# Variants of a minibinder against a Nocardia TetR/AcrR family regulator

The target was a TetR/AcrR family transcriptional regulator from Nocardia.

Target sequence: MRLNVTAVNMDVVASPGLIAQPCSHWSRFAEPMDVTVVNTGGGYAILDVMTPAAASADRHRPYHHGSLRAALVDAGIVLAREGGPDRVVLREAARAAGVSHSAAYRHFADREALLAEVSRQARSELASRMRHHIDDATDPVSRLGAVGTAYVDFALTEPGLFRTAFDSHPTPGSDYQHDPSTTGEVEPQARGAEPFDVLNQVLDEVQSAGLLDPRRRPGAAIAAWSAIHGLASLLIDGPLPTTKADIDFALGQVLELVARGLLQLPQVSDGSPSG

Starting binder sequence: SREAREARLQELLDQISQAYEDHYVAEKAVEARGGPGAEEERERLYREYMRRLASIHRQIYELLQQ

In silico complex, binder last:
Amino acid sequence: MRLNVTAVNMDVVASPGLIAQPCSHWSRFAEPMDVTVVNTGGGYAILDVMTPAAASADRHRPYHHGSLRAALVDAGIVLAREGGPDRVVLREAARAAGVSHSAAYRHFADREALLAEVSRQARSELASRMRHHIDDATDPVSRLGAVGTAYVDFALTEPGLFRTAFDSHPTPGSDYQHDPSTTGEVEPQARGAEPFDVLNQVLDEVQSAGLLDPRRRPGAAIAAWSAIHGLASLLIDGPLPTTKADIDFALGQVLELVARGLLQLPQVSDGSPSG
Amino acid sequence: SREAREARLQELLDQISQAYEDHYVAEKAVEARGGPGAEEERERLYREYMRRLASIHRQIYELLQQ
């Protein structure tokens, strides 16, 4: 199946170099308004914030997104891009955002609180990329492949964010999946704000089309996710080779395995279905 | 019949496998040649590959719309 089912991804790839590192359609977003990708927190504003030195303005906000908390998260996202979760340190985010140390601690009790929010936003960005890829596909089979392609593309073009998205450290005292405790910055939950939700949406579509045996549905997302995540990890951390041909081939092999394991005609015809 | 549709699904999945192999061979050949025009040729190959996959995926989807 599927792989590059992403005929959709061909549209995105027609923005060229999708598979190349950096994926060029992604890189274009990265360059001029890279942080606009940080749509989750005024991304394009983050890079602009890096000039707080014009500080004749309000003492800690040469420009203001409406909240100091958002500025800290945006800075944390930049740090995560540069070096993954280990770079997300509250003091560094405060410095980058032009925020006093004491003001930063008013919004985040410790590093883990900031990291949890940055991780959530990294996962949201991945989910957004996955949705973008599936919106360009015309059928559920193509959408299933588009999800996998978007996942690997994100890992290859944003390895720091990818590692941060799936940092294994639990959030201190917050609900990782539905953390509205970020007051006023509640993520909409209905549209698949998490990568797993997007995958499940597509699997539901495949099942509704009659191409996924209902008996396989409960385990399908975990199986597909584990396979694609394993591939992504092996590509960004090694040892798998990362030439374009090798990436295309490896992605194809994993997506085909998933497709052959999942796509089946249902056993629902007339029948006493049971044998 | 269901049996006929199941056989067709397997045939289409086999076509996907063949598309992956054909693309890999073609990509490796361009990589080995290198030189000017290699990137444009890769883009052309990728578009052809994607169109081939999209056609196969659509046929799988349409298998139950008949």

All structures, and every judgment of stronger, weaker or unchanged binding, were computed rather than measured.

(1) The first round tested Leu64Gly in binder helix 2, where leucine rested against target Gly210, Leu211 and Leu265. The mutation was computed to be highly favorable and was kept. Glycine only grazed this loop surface, while binder Arg5 and Leu63 now met target Leu265. Removing bulk may have let neighboring residues settle better, although two hydrogen bonds elsewhere were lost.

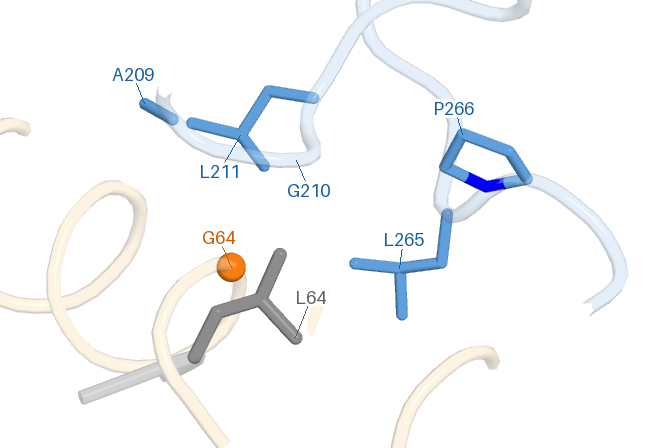
Leu64Gly near target Gly210, Leu211 and Leu265, with the old residue gray, the new one orange and the target blue. The close-ups each come from a single predicted structure, whose polar contacts are dashed; the text follows the consensus of the predictions, so the two can differ.

(2) Glu21Gln altered a helix 1 residue that brushed target Phe249. It was predicted to be neutral and was not retained. Glutamine lay more fully against Phe249, and binder Tyr24 gained a hydrogen bond to target Asp246, without evident benefit.

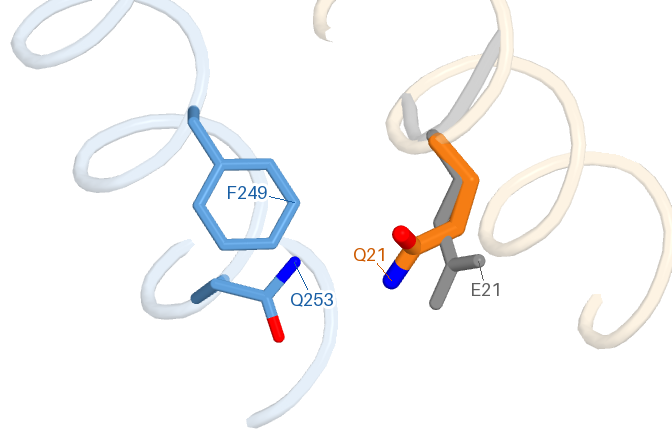
Glu21Gln beside target Phe249 and Gln253.

(3) In Glu6Asp+Arg58Met+Ile60Gln, the original glutamate skimmed target Leu265, the arginine hydrogen-bonded to target Thr138, and the isoleucine sat against target Val141 and Leu211. The combination was predicted to be severely damaging and was dropped. No reliable binding arrangement emerged. Placing polar glutamine on a hydrophobic patch was a plausible cause, but no mutation was tested alone.

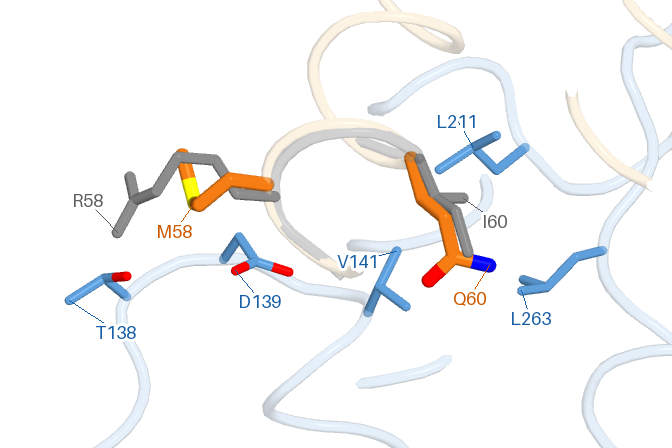
Ile60Gln and Arg58Met overlaid on the earlier pose, near target Thr138, Val141 and Leu211.

(4) Arg5Leu+Glu27Ala+Leu63Val changed two residues touching target Leu265, along with Glu27 in helix 1, which paired with target Lys244 but lay near target Asp248. This set was expected to help and was carried forward. Ala27 preserved contact with target Ala245, Leu5 and Val63 made only slight contact with Leu265, and binder Arg2 engaged target Pro266 and Val268. Relief of repulsion from Asp248 may have outweighed the lost salt bridge, though individual contributions were unresolved.

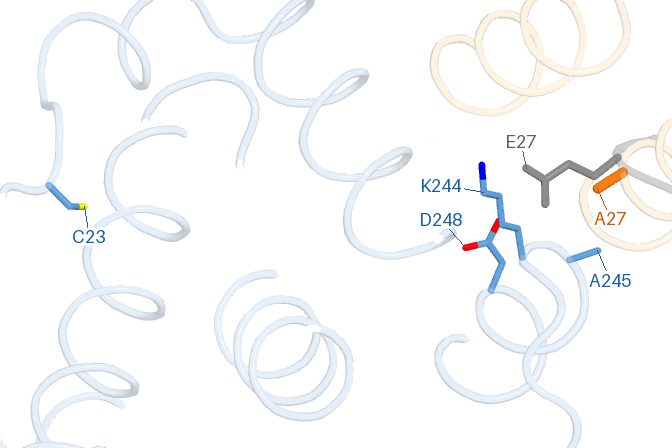
Glu27Ala beside target Lys244, Ala245 and Asp248.

(5) Arg2Thr+Leu9Trp+Tyr24Arg followed, all in helix 1. Arg2 had hydrogen-bonded to the target backbone at Leu265 and Pro266, Leu9 had touched target Gln264, and Tyr24 had contacted target Ala245, Asp246 and Phe249. Predicted to diminish binding sharply, the set was discarded. The binder shifted, the hydrogen bonds of Arg2 and Tyr24 disappeared, and its Ile60 left target Leu211. The bulky tryptophan, now against Leu211, may have displaced helix 2, but the other mutations could also have contributed.

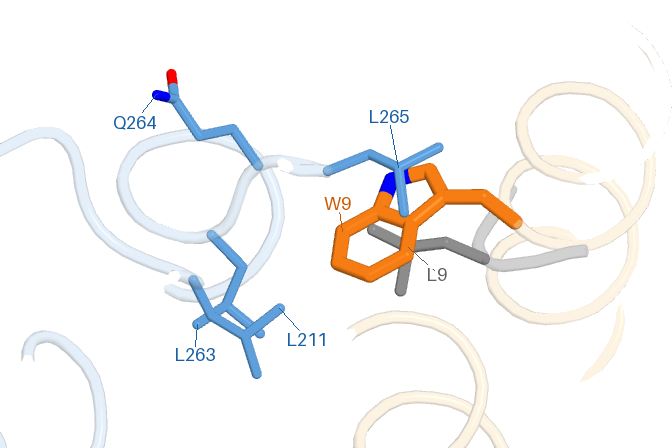
Leu9Trp among target Leu211, Leu263, Gln264 and Leu265.

(6) Tyr20Asn replaced a helix 1 ring lying over target Gly252 and Glu256. It was predicted to be beneficial, and the variant became the best design so far. Asparagine hydrogen-bonded to Glu256 and the Gly252 backbone, while binder Leu13, Ile16 and Glu31 gained contacts. A short polar side chain probably suited the backbone exposed at this glycine and let the helices fit more closely.

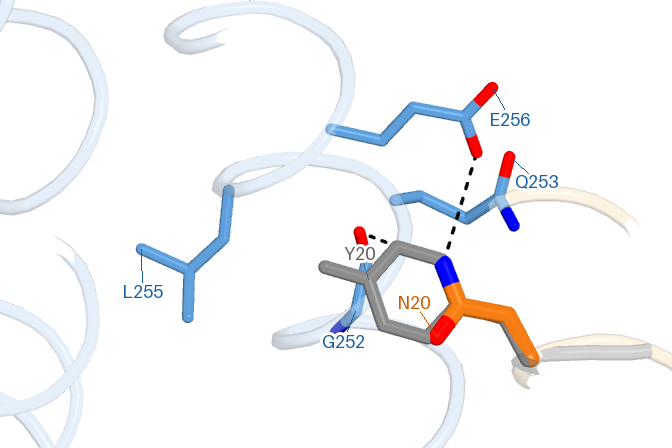
Tyr20Asn facing target Gly252 and Glu256.

(7) Asp14Ser changed the helix 1 partner in a salt bridge with target Arg260. The mutation was predicted to be tolerated but was not adopted. Serine scarcely reached Arg260, suggesting that the ion pair contributed little, as is common where water competes for charges.

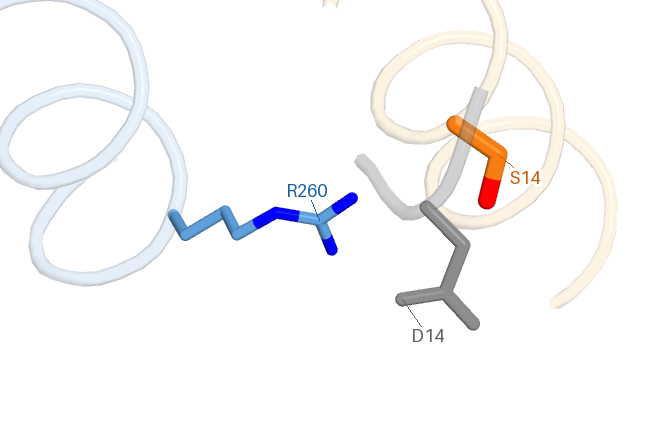
Asp14Ser near target Arg260.

(8) Arg2Trp+His23Asp+Tyr46Asn replaced the arginine at the target's Leu265 loop and two residues contacting target Asp248. The set was computed to be unfavorable and was rejected. Trp2 retained the hydrogen bond to target Pro266, whereas Asp23 and Asn46 instead engaged target Arg28 and Ser27, respectively. Losing the Asp248 contacts and putting an acid nearby may have been costly, although binder Asn20 also lost its bond to target Glu256.

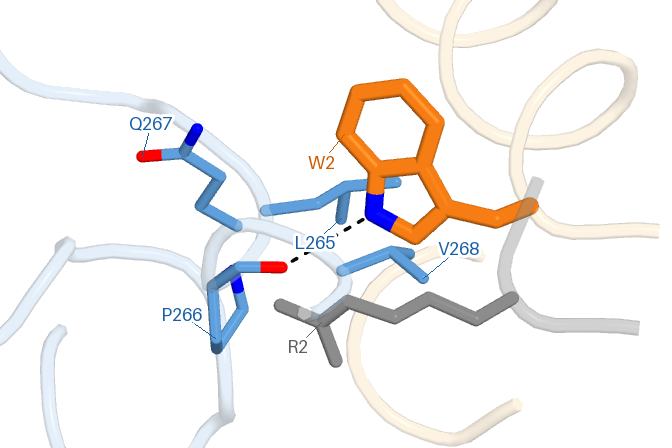
Arg2Trp alongside target Leu265, Pro266 and Val268.

(9) Leu13Ile reshaped a helix 1 side chain nestled against target Ala259 and Arg260. It was expected neither to help nor to hurt, so leucine stayed. Isoleucine touched Arg260 alone, and binder Ile16 and Asn20 lost interactions with target Glu256. These losses did not explain the unchanged outcome.

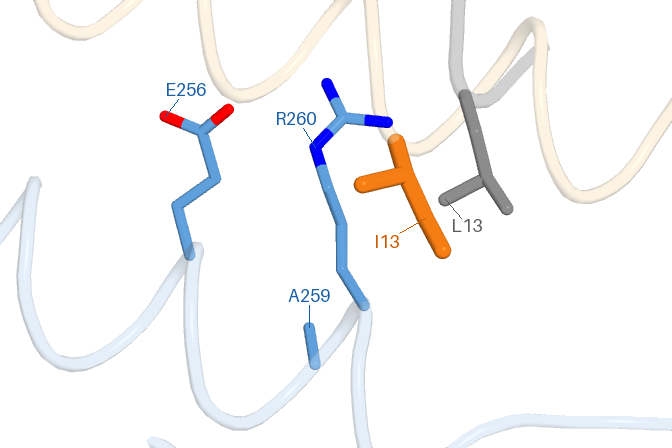
Leu13Ile near target Glu256, Ala259 and Arg260.

(10) Arg2Gln+Arg42Glu+Arg58Ser exchanged arginines that respectively held the target's Leu265 loop, leaned on target Lys244 and grazed target Asp139. The net effect was predicted to be neutral, and the arginines remained. Gln2 kept only the bond to target Pro266, and Ser58 stayed peripheral. Glu42 formed salt bridges with target Arg28 and Lys244 but approached target Asp248, so gains and losses may have canceled.

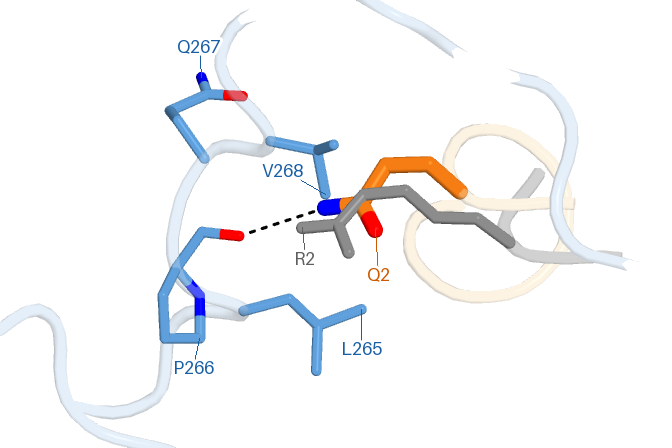
Arg2Gln alongside target Leu265, Pro266 and Val268.

(11) Gln18Ala shortened a helix 1 residue with no persistent target contact. Computed to be neither favorable nor unfavorable, it was set aside. Alanine likewise made no lasting contact, consistent with a position outside the interface.

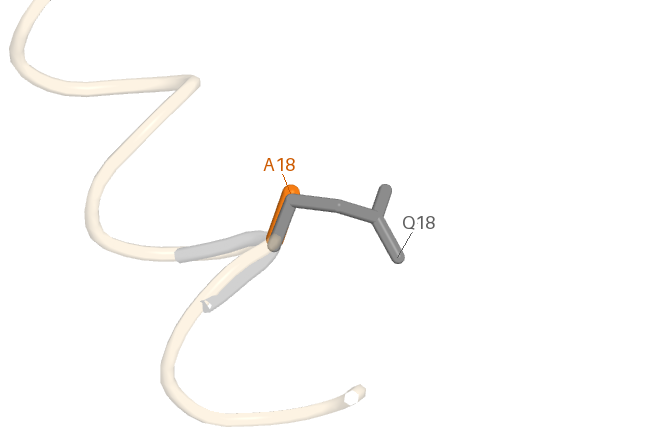
Gln18Ala, with no target residue near enough to be drawn.

(12) Asn20Lys+Glu31Gln+Tyr46Lys involved three residues along one target helix. Asn20 had bonded to target Gly252 and Glu256, Glu31 to target Thr243 and the adjoining backbone, and Tyr46 had rested on target Asp248. The combination was predicted to be strongly deleterious and was abandoned. The binder could not be placed with confidence. Lysine may have been too long for position 20, though the other mutations could not be excluded as causes.

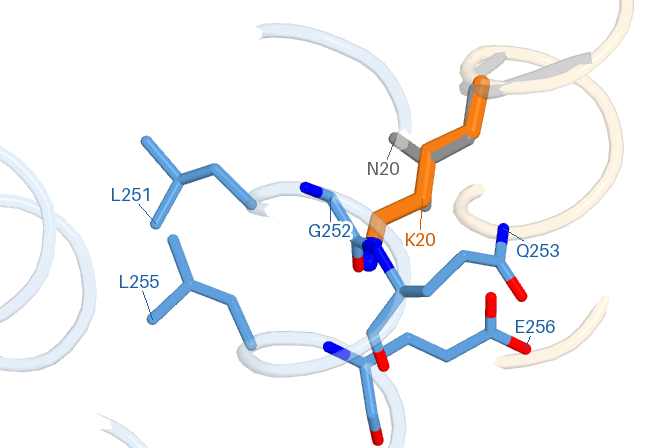
Asn20Lys overlaid on the earlier pose, near target Gly252 and Glu256.

(13) Ala27Leu enlarged a helix 1 residue touching target Ala245. It was predicted to be tolerated without advantage, and alanine was kept. Leucine additionally reached target Lys244 and Asp248, but binder Tyr24, Lys28 and Glu31 lost polar interactions, possibly offsetting the extra packing.

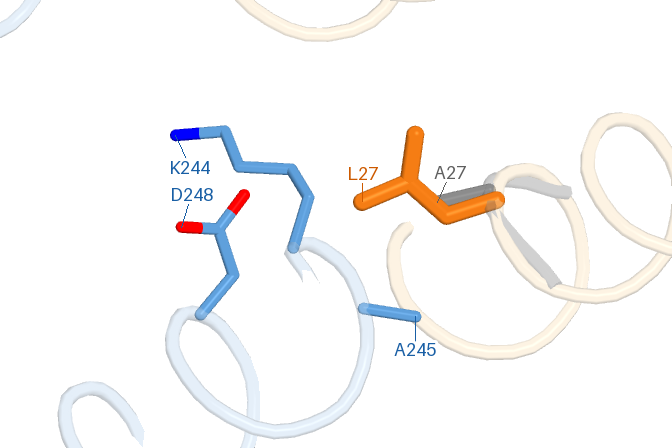
Ala27Leu near target Lys244, Ala245 and Asp248, with the old binder overlaid on the new pose.

(14) Tyr24His swapped the helix 1 ring that lay against target Ala245 and Phe249 and hydrogen-bonded to target Asp246. The mutation was predicted to be neutral and was not carried forward. Histidine retained only the Phe249 contact, suggesting that the others were dispensable.

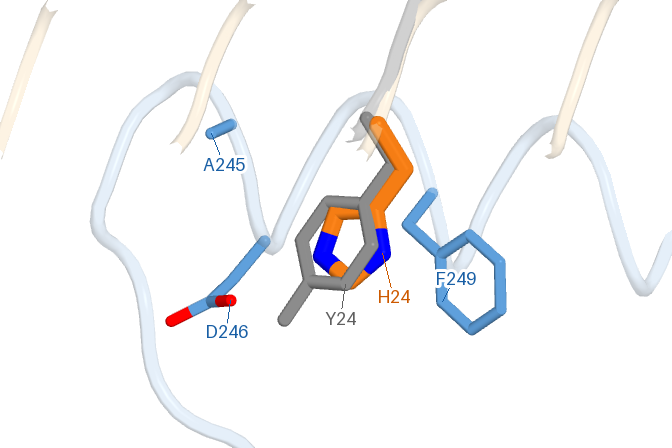
Tyr24His beside target Ala245, Asp246 and Phe249.

The best design overall was that of round 6, carrying Arg5Leu+Tyr20Asn+Glu27Ala+Leu63Val+Leu64Gly. It was predicted to bind far better than the starting design, and its interface was modelled with confidence.

Final binder sequence: SREALEARLQELLDQISQANEDHYVAAKAVEARGGPGAEEERERLYREYMRRLASIHRQIYEVGQQ

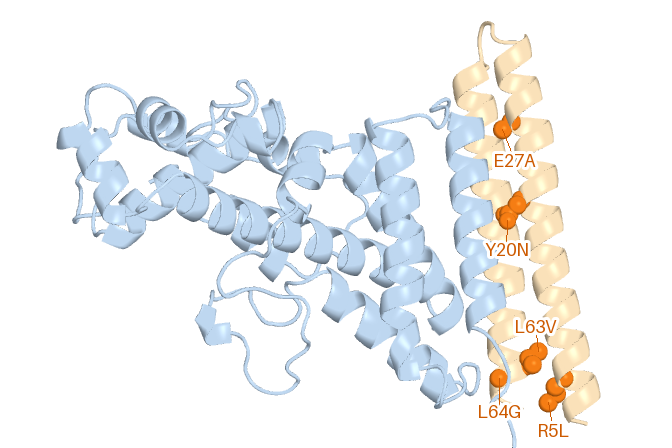
The final complex, with the target pale blue, the binder pale orange and side chains that differ from the start as orange spheres.

Overall, the predictions favored compact residues at close approaches: glycine at binder position 64, beside target Gly210 and Leu211, and a hydrogen-bonding asparagine at position 20, over target Gly252. Only these gains were isolated. An uncharged residue at position 27, near target Asp248, also appeared suitable, whether alanine or leucine.

The favored interface also retained binder Ile60 on the target's hydrophobic Val141 and Leu211, binder His23 and Tyr46 around target Asp248, binder Glu31 by target Thr243, and a ring at position 24 against target Phe249. Binder positions 13, 14, 18 and 21 accepted the substitutions tried. On the weaker evidence of combined mutations, the predictions argued against a polar residue at 60, a very bulky one at 9, an acid at 23, and long cationic side chains at 20, 24 or 46.